The target is an anti-sigma factor antagonist from a Nitrospinota bacterium, and the binder is an antibody Fv, a heavy-chain and a light-chain variable domain. Every structure and ranking discussed here is computed; none of it has been measured in an assay. Residues are counted straight along each chain.

Target: MKCETRKVGNVTIFGIVGDVVFSHLNEIRETIKKEMAEATTNKFLLDLTKVGMIDSAGVGFIVSVYKTVLSNKGSFALINPNEAVESVLQTVGLTRLFKVFESEDEAIKAI

Starting design: VH: QVQLQQSGTELVMPGASVKMSCKASGYNFDVDATHWVKQRPGQGLEWIGSILEPHPMRSHNEKFKGKATLTVDESSSTAYMQLSSLTSEDSAVYFCSRTSHEDPDITYWGQGTSVTVSS VL: DIVLTQSPAILSVSPGERVSFSCRASQNGRSNSHWYQQRTNESPRLIIKYMTASESGIPSRFSGSGSGTDFTLSINSVESEDIADYYCQQEPGSWQTFGGGTKLELK

Computed backbone of the complex, before any changes:
Amino acid sequence: MKCETRKVGNVTIFGIVGDVVFSHLNEIRETIKKEMAEATTNKFLLDLTKVGMIDSAGVGFIVSVYKTVLSNKGSFALINPNEAVESVLQTVGLTRLFKVFESEDEAIKAI
Amino acid sequence: QVQLQQSGTELVMPGASVKMSCKASGYNFDVDATHWVKQRPGQGLEWIGSILEPHPMRSHNEKFKGKATLTVDESSSTAYMQLSSLTSEDSAVYFCSRTSHEDPDITYWGQGTSVTVSS
Amino acid sequence: DIVLTQSPAILSVSPGERVSFSCRASQNGRSNSHWYQQRTNESPRLIIKYMTASESGIPSRFSGSGSGTDFTLSINSVESEDIADYYCQQEPGSWQTFGGGTKLELK
């Protein structure tokens, strides 16, 4: 699993490649924590375009990122989860906490 | 040290309600999902439902919809479960468990609350 | 609904024997299994999570494996302190569905 960080204006985007599951989280967690700690802005997007599936550890990870962004009075949203991932997010109620966009352009304009 | 402390034994009448608690102490959790589990004497574990913080979202085993109500008080790190319209089938030990999704992931269990519904 | 079937209901063993616990899910779906130990009059304890990972403080004699709908907990040399009931649990189906349990007892 990989996490690719990019910036567009004042928005930081984390592009995840691979499954967001227990066995894959250590590498990505460290990358995102470091990038958020060093960020000069407080707008973050998690790009799920290349994510295949998510388990309960992955859900907890997304919630922990959201809580960190919220504690710094920032903005957080998700981009383009597939049907399986979105179904999990809907079932646990996370789509009520933060917005999910189909494209990066829409997400950047909204946050 | 992290601990989940559950409220004490309940002896109640049929038709009554009972509200039990599950208090977390020891350190701050990043993610607080509280799970509630029923175990009747000599029987296995049965999931009742779960509640996820920070904006409480609930899921229930269909069997317990209308029977169990889950709430949370974030300021005291305490989760609650209320059981209504009690019958002898509700006599059981009720456990809470919480999973930290920090690294490492760790799951904690309370000591259980015994409920006896007198006939 | 996903149904978890554990077999056998009772395992009778002598200390030092290798034992395996079986759990089968009614549906195939990239499930992770979790395994719990419950000694008499105690709370359940998570021992194996996400199919193969040990919880903190769990002896190395415990291991987990599986694929598809079939999941296994193994103890490679049973000790008397391992006498307990063992439950499997699965996701992502129903988040907290438990199997019926397998009792491990001494011969």
């Amino acid at each position: 699993m990989k996490c690719e960080t990019r910036k567009v204006g004042n928005v930081t985007i984390f592009g995840i490649v691979g499954d967001v599951v227990f066995s894959h989280l250590n590498e990505i967690r460290e990358t995102i924590k470091k990038e958020m700690a060093e960020a000069t802005t407080n707008k973050f997007l998690l790009d799920l375009t290349k994510v295949g599936m998510i388990d309960s550890a992955g859900v907890g990870f997304i919630v922990s990122v959201y809580k960190t962004v919220l504690s710094n009075k920032g903005s957080f949203a998700l981009i383009n989860p597939n049907e399986a991932v979105e179904s999990v997010l809907q079932t646990v109620g996370l789509t009520r906490l933060f917005k999910v966009f189909e494209s990066e352009d829409e997400a950047i304009k909204a946050i | 040290q992290v601990q989940l402390q559950q409220s004490g034994t309940e002896l109640v009448m049929p038709g009554a309600s009972v509200k039990m608690s599950c208090k977390a102490s020891g350190y701050n959790f990043d993610v607080d999902a509280t799970h509630w589990v029923k175990q009747r004497p000599g029987q296995g574990l049965e999931w009742i439902g779960s509640i996820l913080e920070p904006h409480p979202m609930r899921s229930h085993n269909e069997k317990f919809k209308g029977k169990a109500t889950l709430t949370v008080d974030e300021s005291s790190s305490t989760a609650y479960m209320q059981l209504s319209s009690l019958t002898s089938e509700d006599s059981a030990v009720y456990f809470c468990s919480r999973t930290s999704h920090e690294d490492p992931d760790i799951t904690y269990w309370g000591q259980g609350t015994s409920v006896t519904v007198s006939s | 609904d996903i149904v978890l079937t554990q077999s056998p209901a009772i395992l009778s063993v002598s200390p030092g024997e290798r034992v395996s616990f079986s759990c089968r899910a009614s549906q195939n779906g990239r499930s992770n299994s979790h395994w719990y130990q419950q000694r008499t009059n105690e709370s359940p304890r998570l021992i194996i999570k996400y199919m193969t990972a040990s919880e903190s403080g769990i002896p190395s004699r415990f291991s987990g494996s599986g694929s598809g709908t079939d999941f296994t907990l193994s103890i490679n040399s049973v000790e008397s302190e391992d006498i307990a009931d063992y439950y499997c649990q699965q996701e992502p189906g129903s988040w907290q569905t438990f199997g019926g349990g397998t009792k491990l007892e001494l011969k």

How does the starting design sit? In the model, heavy-chain V31 rests on target V63, H55 on L97, M57 on G93 and R96, H101 on G60, and D105 on F22. On the light-chain side, R30 meets M53, N32 hydrogen-bonds to D55, and E91 to S56. K49, Y50 and A53 gather at F22; Y50 also touches A57 and hydrogen-bonds to S56, while W95 covers V92. Each round is judged against the parent, the best design so far.

What happens when heavy-chain H55V, in CDR-H2, is joined to light-chain G93K, in CDR-L3?

Prediction: the pair ranks far better and becomes the parent. V55 keeps H55's contact with target L97, a greasy neighbor that plausibly suits valine. K93 comes near S87, where G93 had no steady partner. Heavy-chain D30 also gains a salt bridge with K67. The two substitutions share the credit.

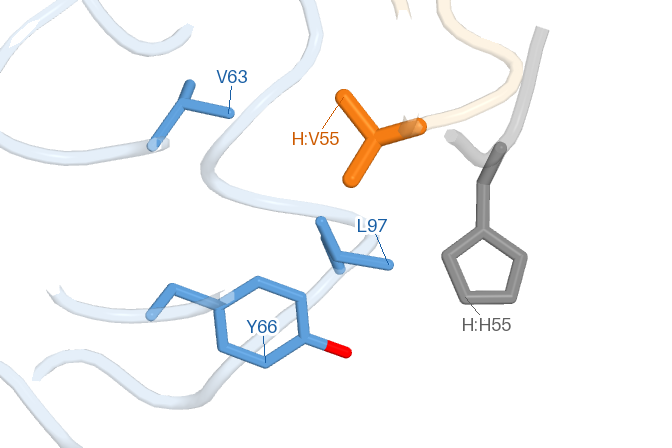
Heavy-chain H55V near target V63, Y66 and L97, with the old side chain gray, the new one orange and the target blue. Each close-up shows one of several predicted models, with close polar atoms joined by dashes; the description keeps to bonds found in a majority of the models.

Next, three substitutions at once: heavy-chain P54E in CDR-H2, light-chain K49M in the framework and light-chain Y50V in CDR-L2. How do they fare?

Prediction: far worse, so the parent stays. P54 had touched target V63 and K67, K49 had touched F22, and Y50 had covered F22, D55 and A57 while hydrogen-bonding to S56. The new complex cannot be placed with confidence, so its contacts are unreadable. Valine lacks tyrosine's ring and hydroxyl, which may contribute, but no single change can be blamed.

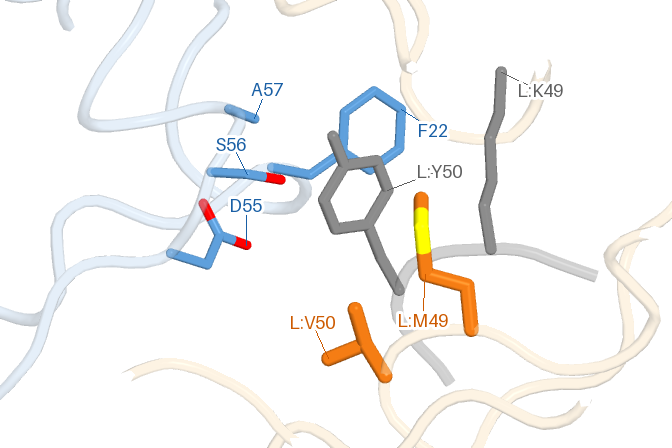
Light-chain Y50V and K49M near target F22, D55, S56 and A57.

Does the parent tolerate heavy-chain F29E, in CDR-H1, with light-chain Y50M and K93S?

Prediction: this trio ranks far worse and is dropped. F29 had no lasting contact, and K93 only a light one with target S87. Y50 had the most to lose: F22, D55, A57 and the hydrogen bond to S56. Methionine is greasy but cannot make that bond through a hydroxyl, a possible factor. Again the modelled pose is too uncertain to read.

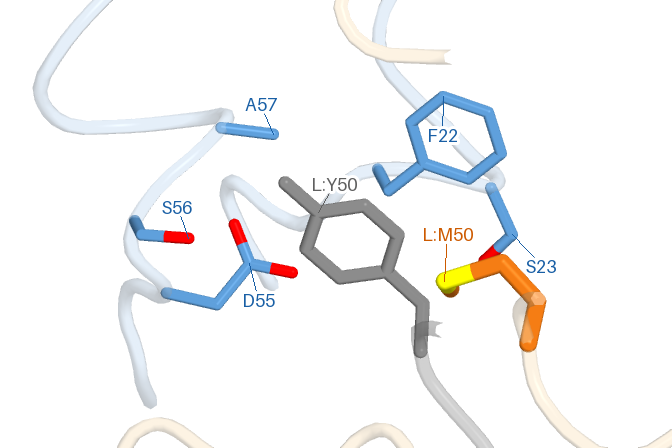
Light-chain Y50M near target F22, S23, D55, S56 and A57.

Now one substitution alone: heavy-chain V31D, in CDR-H1. What does a negative charge do there?

Prediction: it ranks far worse, and the parent is kept. V31 had nestled against target G60, V63 and S64. With D31 the model no longer settles on a trustworthy pose. A likely reason is that a charged side chain is a poor replacement for valine beside V63.

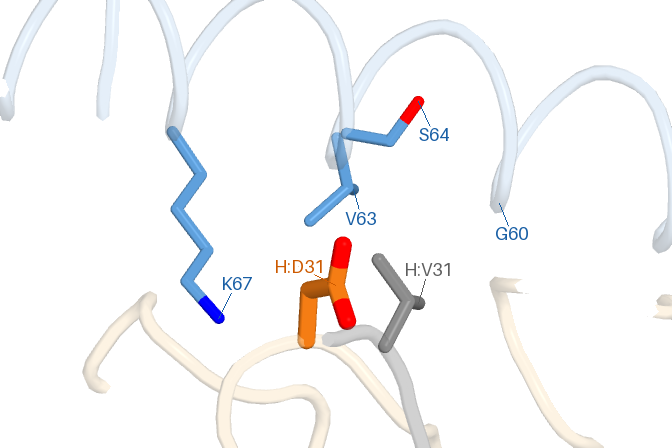
Heavy-chain V31D near target G60, V63, S64 and K67.

What of heavy-chain M57H, in CDR-H2, made alone?

Prediction: it ranks better and is carried forward. M57 had touched only target G93; H57 touches G93 and R96, and hydrogen-bonds to R96. The gain probably reflects a polar ring finding a polar partner. It comes despite the loss of D30's salt bridge with K67 and V31's contact with G60.

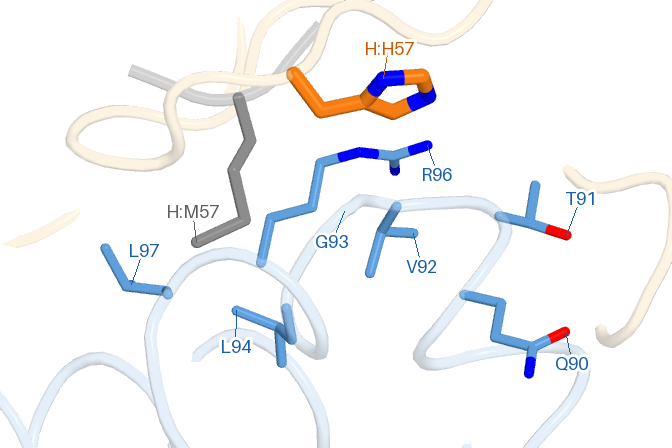
Heavy-chain M57H near target Q90, T91, V92, G93, L94, R96 and L97.

Two places before it in the same loop, what does heavy-chain P56E do?

Prediction: the design ranks far worse, and the substitution is discarded. P56 had lightly brushed target R96 and L97; E56 holds neither steadily. Elsewhere the model even gains contacts: D30 bridges to K67, L52 reaches V92, and H57 hydrogen-bonds to the backbone of T91. The contacts do not explain so large a drop.

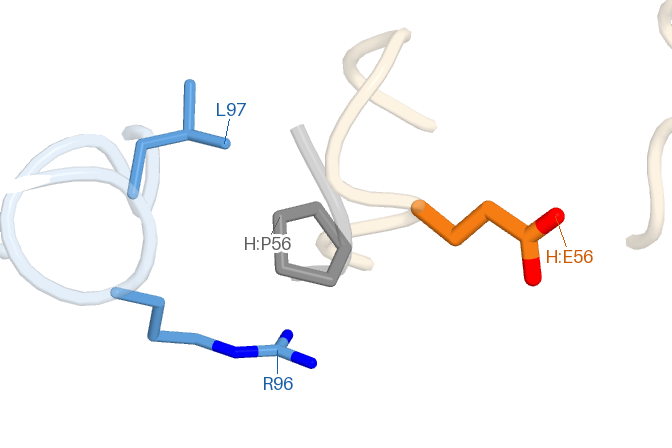
Heavy-chain P56E near target R96 and L97.

Suppose heavy-chain V31 becomes tyrosine, V31Y, while light-chain K49V is made alongside it. Better or worse?

Prediction: far worse, with no change of parent. V31 had sat on target V63 and S64, and K49 on F22. The new pose is not reliable enough to show what replaces them. Tyrosine's extra bulk may be hard to fit where valine was, but K49V could equally be at fault.

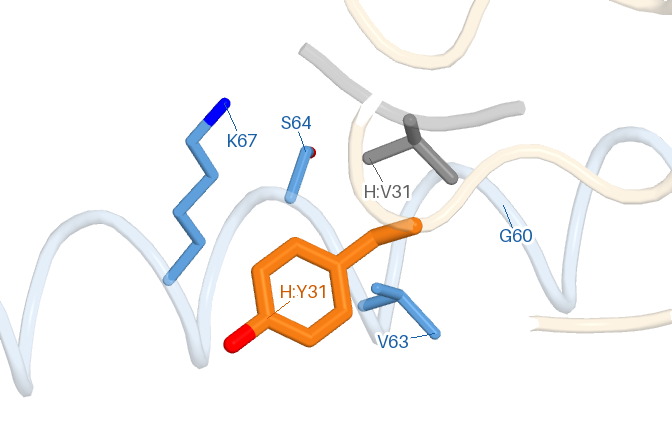
Heavy-chain V31Y near target G60, V63, S64 and K67.

Consider heavy-chain H57N together with light-chain E91F, in CDR-L3. What follows?

Prediction: this pair ranks far worse and goes no further. H57 had touched G93 and R96 and hydrogen-bonded to R96. E91 had hydrogen-bonded to target S56, both side chain and backbone, though its charge lay near like-charged D55. The pose with both changes is unresolved. Phenylalanine's side chain cannot make E91's hydrogen bonds, a plausible cost, but the pair hides each share.

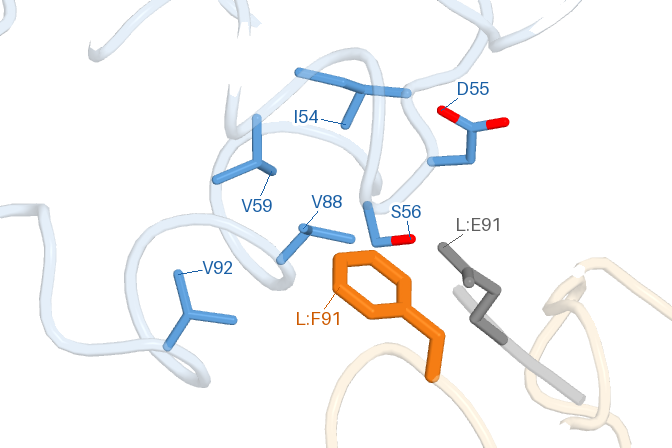
Light-chain E91F near target I54, D55, S56, V59, V88 and V92.

Heavy-chain H101L, in CDR-H3, now comes with light-chain M51I, in CDR-L2. Where does that land?

Prediction: about level with the parent, which is kept. H101 had touched target S56 and G60. As the pose shifts, L101 turns to V92 and L94 and makes a backbone-to-backbone hydrogen bond with G60; position 51 has no steady contact before or after. Leucine plausibly suits those greasy neighbors, but V55 loses G93 and S59 its hydrogen bond to the T91 backbone, which may balance the gain.

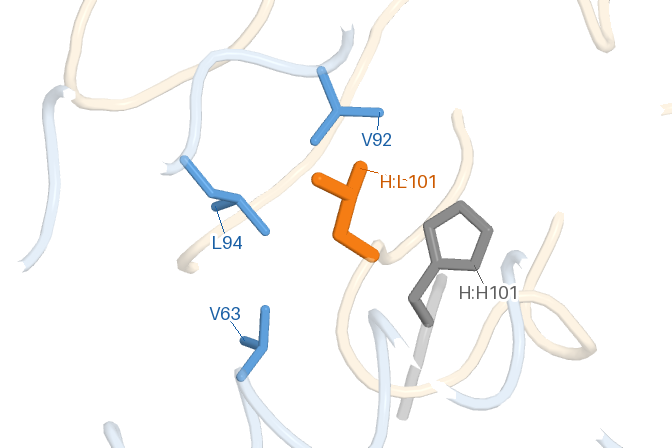
Heavy-chain H101L near target V63, V92 and L94, with the old binder laid onto the new pose.

Can light-chain Y50W and E91D, a larger ring and a shorter acid, stand in for the originals?

Prediction: they rank far worse, and neither is retained. W50 still covers target F22, D55 and A57 but loses Y50's hydrogen bond to S56. D91 keeps its hydrogen bonds to S56 but no longer touches D55, and N32 drops its hydrogen bond to D55. Lost polar contacts may account for some of the fall; the shares are unknown.

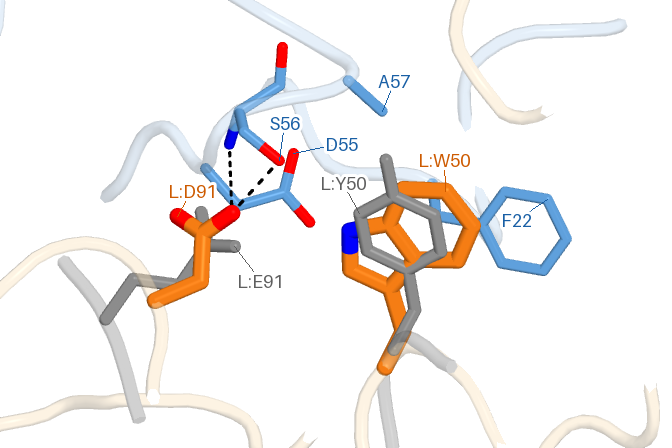
Light-chain Y50W and E91D near target F22, D55, S56 and A57.

How about heavy-chain P54H with light-chain Y50V?

Prediction: again far worse, and the parent stands. P54 had made only slight contact with target V63, K67 and L97, whereas Y50 still held F22, D55, A57 and S56. No dependable pose emerges. Losing tyrosine's ring and hydroxyl is a reasonable suspect, though P54H is not cleared.

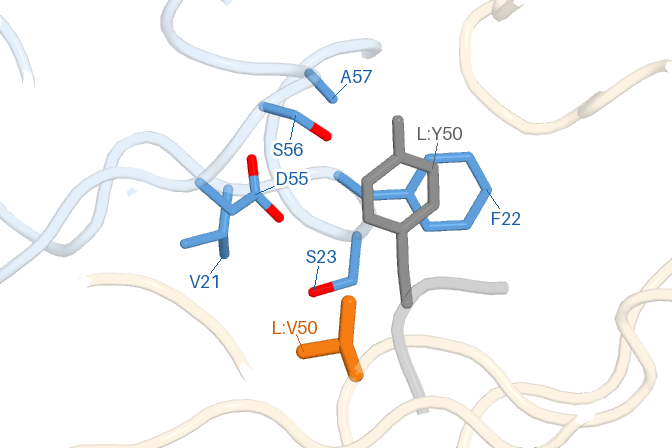
Light-chain Y50V near target V21, F22, S23, D55, S56 and A57.

Heavy-chain H101L returns, this time with heavy-chain P56S. Does the company matter?

Prediction: this combination ranks better and becomes the parent. S56 still grazes target R96, while L101 moves from S56 and G60 to L94, a greasy match that may help. The pose shifts: D30 bridges to K67, V31 reaches L97 and L52 reaches G93, while V55 leaves G93 and D105 leaves F22. The gain belongs to the pair.

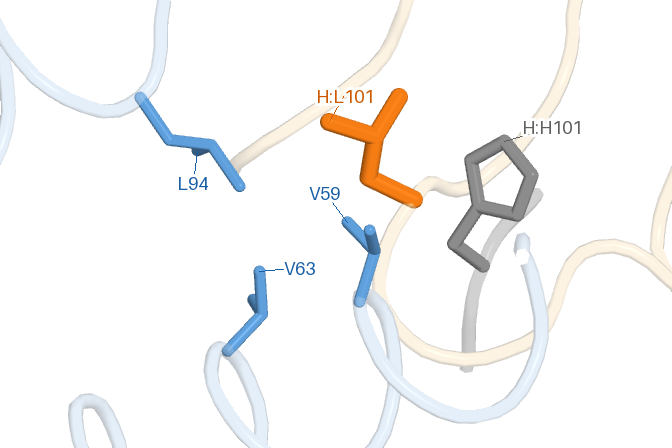
Heavy-chain H101L near target V59, V63 and L94, with the old binder laid onto the new pose.

Three heavy-chain substitutions arrive together: L52F in CDR-H2, with D103T and P104G in CDR-H3. What do they do?

Prediction: the trio ranks better and is carried forward. L52 had touched target G93; F52 spreads over T91 and V92, where a larger aromatic surface may help. T103, like D103, has no steady contact, and G104 only grazes S56. V55 regains G93, and light-chain K93 gains V88 and a hydrogen bond to S87, but L101 loses L94. Credit stays with the group.

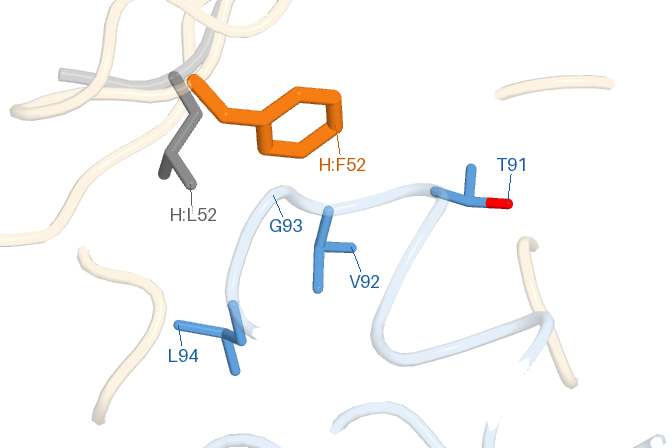
Heavy-chain L52F near target T91, V92, G93 and L94.

What if heavy-chain E102, in CDR-H3, is shortened by E102D, keeping its charge?

Prediction: it ranks far worse, and the parent remains. E102 had a salt bridge with target K67 and a hydrogen bond to S64; D102 only skims S64. The shorter side chain probably falls short of K67. V31 and P54 also lose L97, while Y50 gains a hydrogen bond to S56.

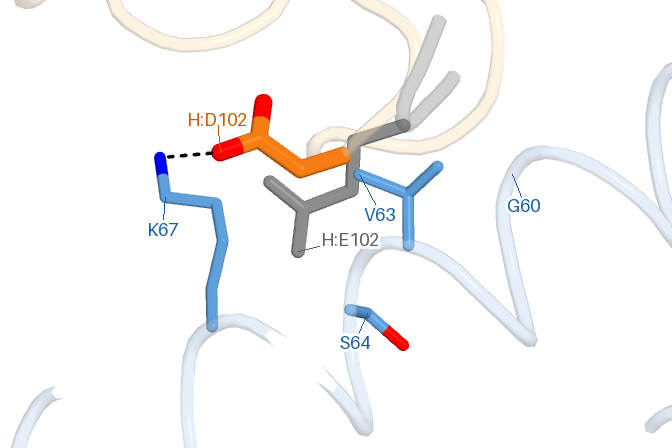
Heavy-chain E102D near target G60, V63, S64 and K67.

Is heavy-chain V31D, tried earlier, any different on this newer parent?

Prediction: it still ranks worse, though by less than before, and is not kept. V31 had covered target V63 and L97. D31 now forms a salt bridge with K67, but D30 loses its own. The likely reading is that one charge pair replaces another while the greasy contacts disappear.

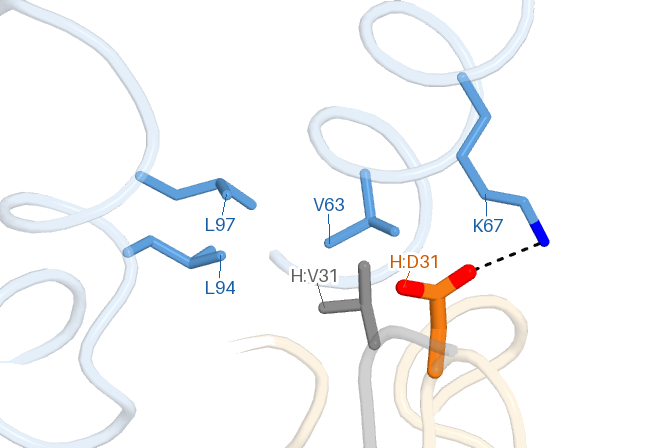
Heavy-chain V31D near target V63, K67, L94 and L97.

Light-chain S31E, in CDR-L1, is paired with light-chain E91F. What results?

Prediction: the pair ranks far worse and is rejected. E31 gains hydrogen bonds to target S23 but lies near D55, whose like charge may repel it. F91 keeps contact with S56 but loses both hydrogen bonds there. V31 leaves L97, V55 leaves G93, and E102 loses its hydrogen bond to S64.

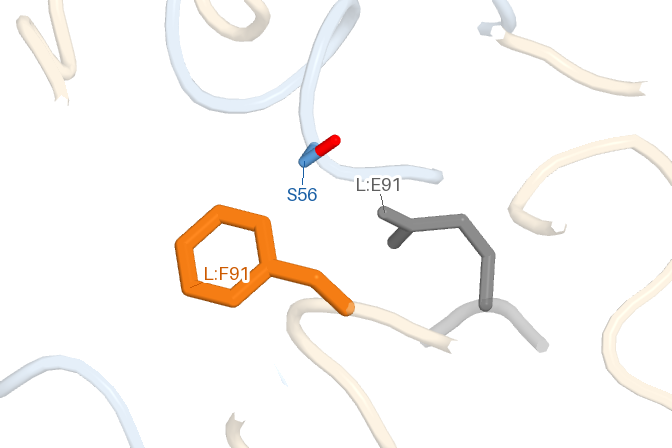
Light-chain E91F near target S56, with the old binder laid onto the new pose.

What about heavy-chain H57N, S100D and E102D together?

Prediction: far worse, leaving the parent in place. N57 still hydrogen-bonds to the T91 backbone and adds R96, but loses the Q90 backbone. Position 100 has no steady contact either way. D102 again loses the salt bridge with target K67, a likely contributor given that E102D fares badly alone; the other two remain unjudged.

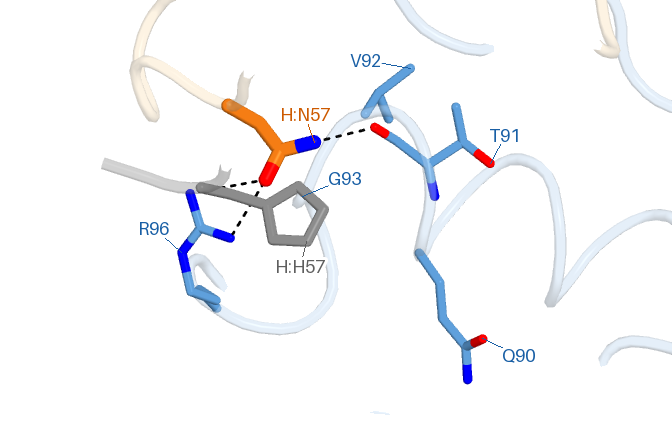
Heavy-chain H57N near target Q90, T91, V92, G93 and R96.

Finally, light-chain E91F on its own: how does it do?

Prediction: it ranks far worse, and the parent is unchanged. E91 had touched target D55 and hydrogen-bonded to S56's side chain and backbone; F91 only touches S56. The simplest inference is that an aromatic hydrocarbon cannot replace those polar bonds. K93 also loses its contacts with S87, V88 and T91.

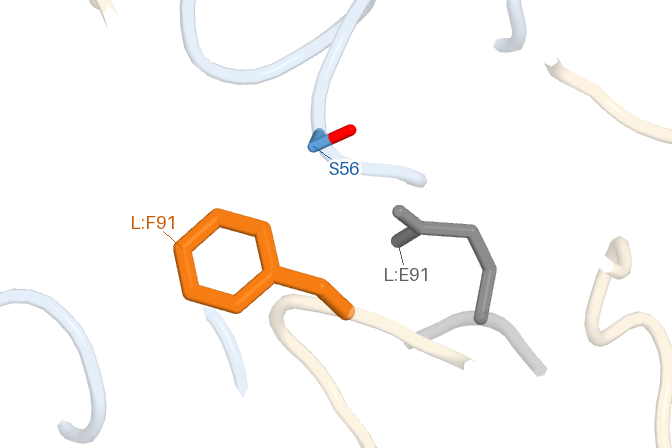
Light-chain E91F near target S56, with the old binder laid onto the new pose.

The overall best is therefore the parent formed by the L52F+D103T+P104G round, predicted to rank far better than the starting design.

Final design: VH: QVQLQQSGTELVMPGASVKMSCKASGYNFDVDATHWVKQRPGQGLEWIGSIFEPVSHRSHNEKFKGKATLTVDESSSTAYMQLSSLTSEDSAVYFCSRTSLETGDITYWGQGTSVTVSS VL: DIVLTQSPAILSVSPGERVSFSCRASQNGRSNSHWYQQRTNESPRLIIKYMTASESGIPSRFSGSGSGTDFTLSINSVESEDIADYYCQQEPKSWQTFGGGTKLELK

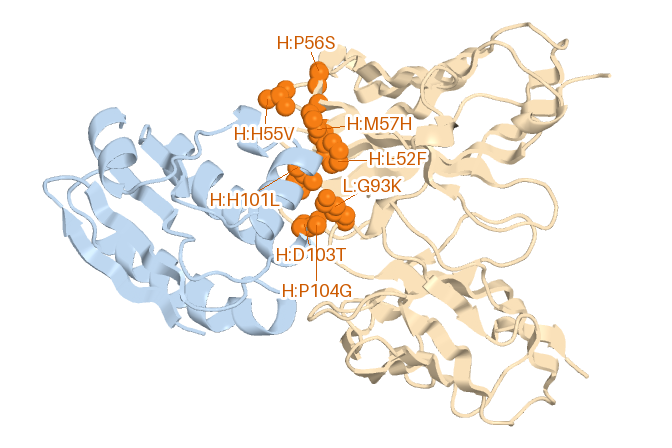
The whole final complex, target pale blue and binder pale orange, with side chains that differ from the start shown as orange spheres.

So what does this target want from a binder? The predictions favor a small greasy side chain at heavy-chain 31, facing V63 and L97; aspartate ranks worse there twice, and tyrosine fails only in company. At heavy-chain 102 they favor glutamate, long enough to pair with K67. Light-chain 91 wants an acid that hydrogen-bonds to S56, not phenylalanine; aspartate was tried only alongside Y50W, so its own effect is open.

Heavy-chain 57 favors histidine over methionine, while asparagine is never tested alone. Glutamate is best avoided at heavy-chain 56. Tyrosine at light-chain 50 looks valuable beside F22 and S56, since every round replacing it ranks far worse, but always with other changes. Valine at heavy-chain 55, phenylalanine at 52, leucine at 101 and light-chain lysine at 93 all belong to the best design, though their separate contributions remain unproven.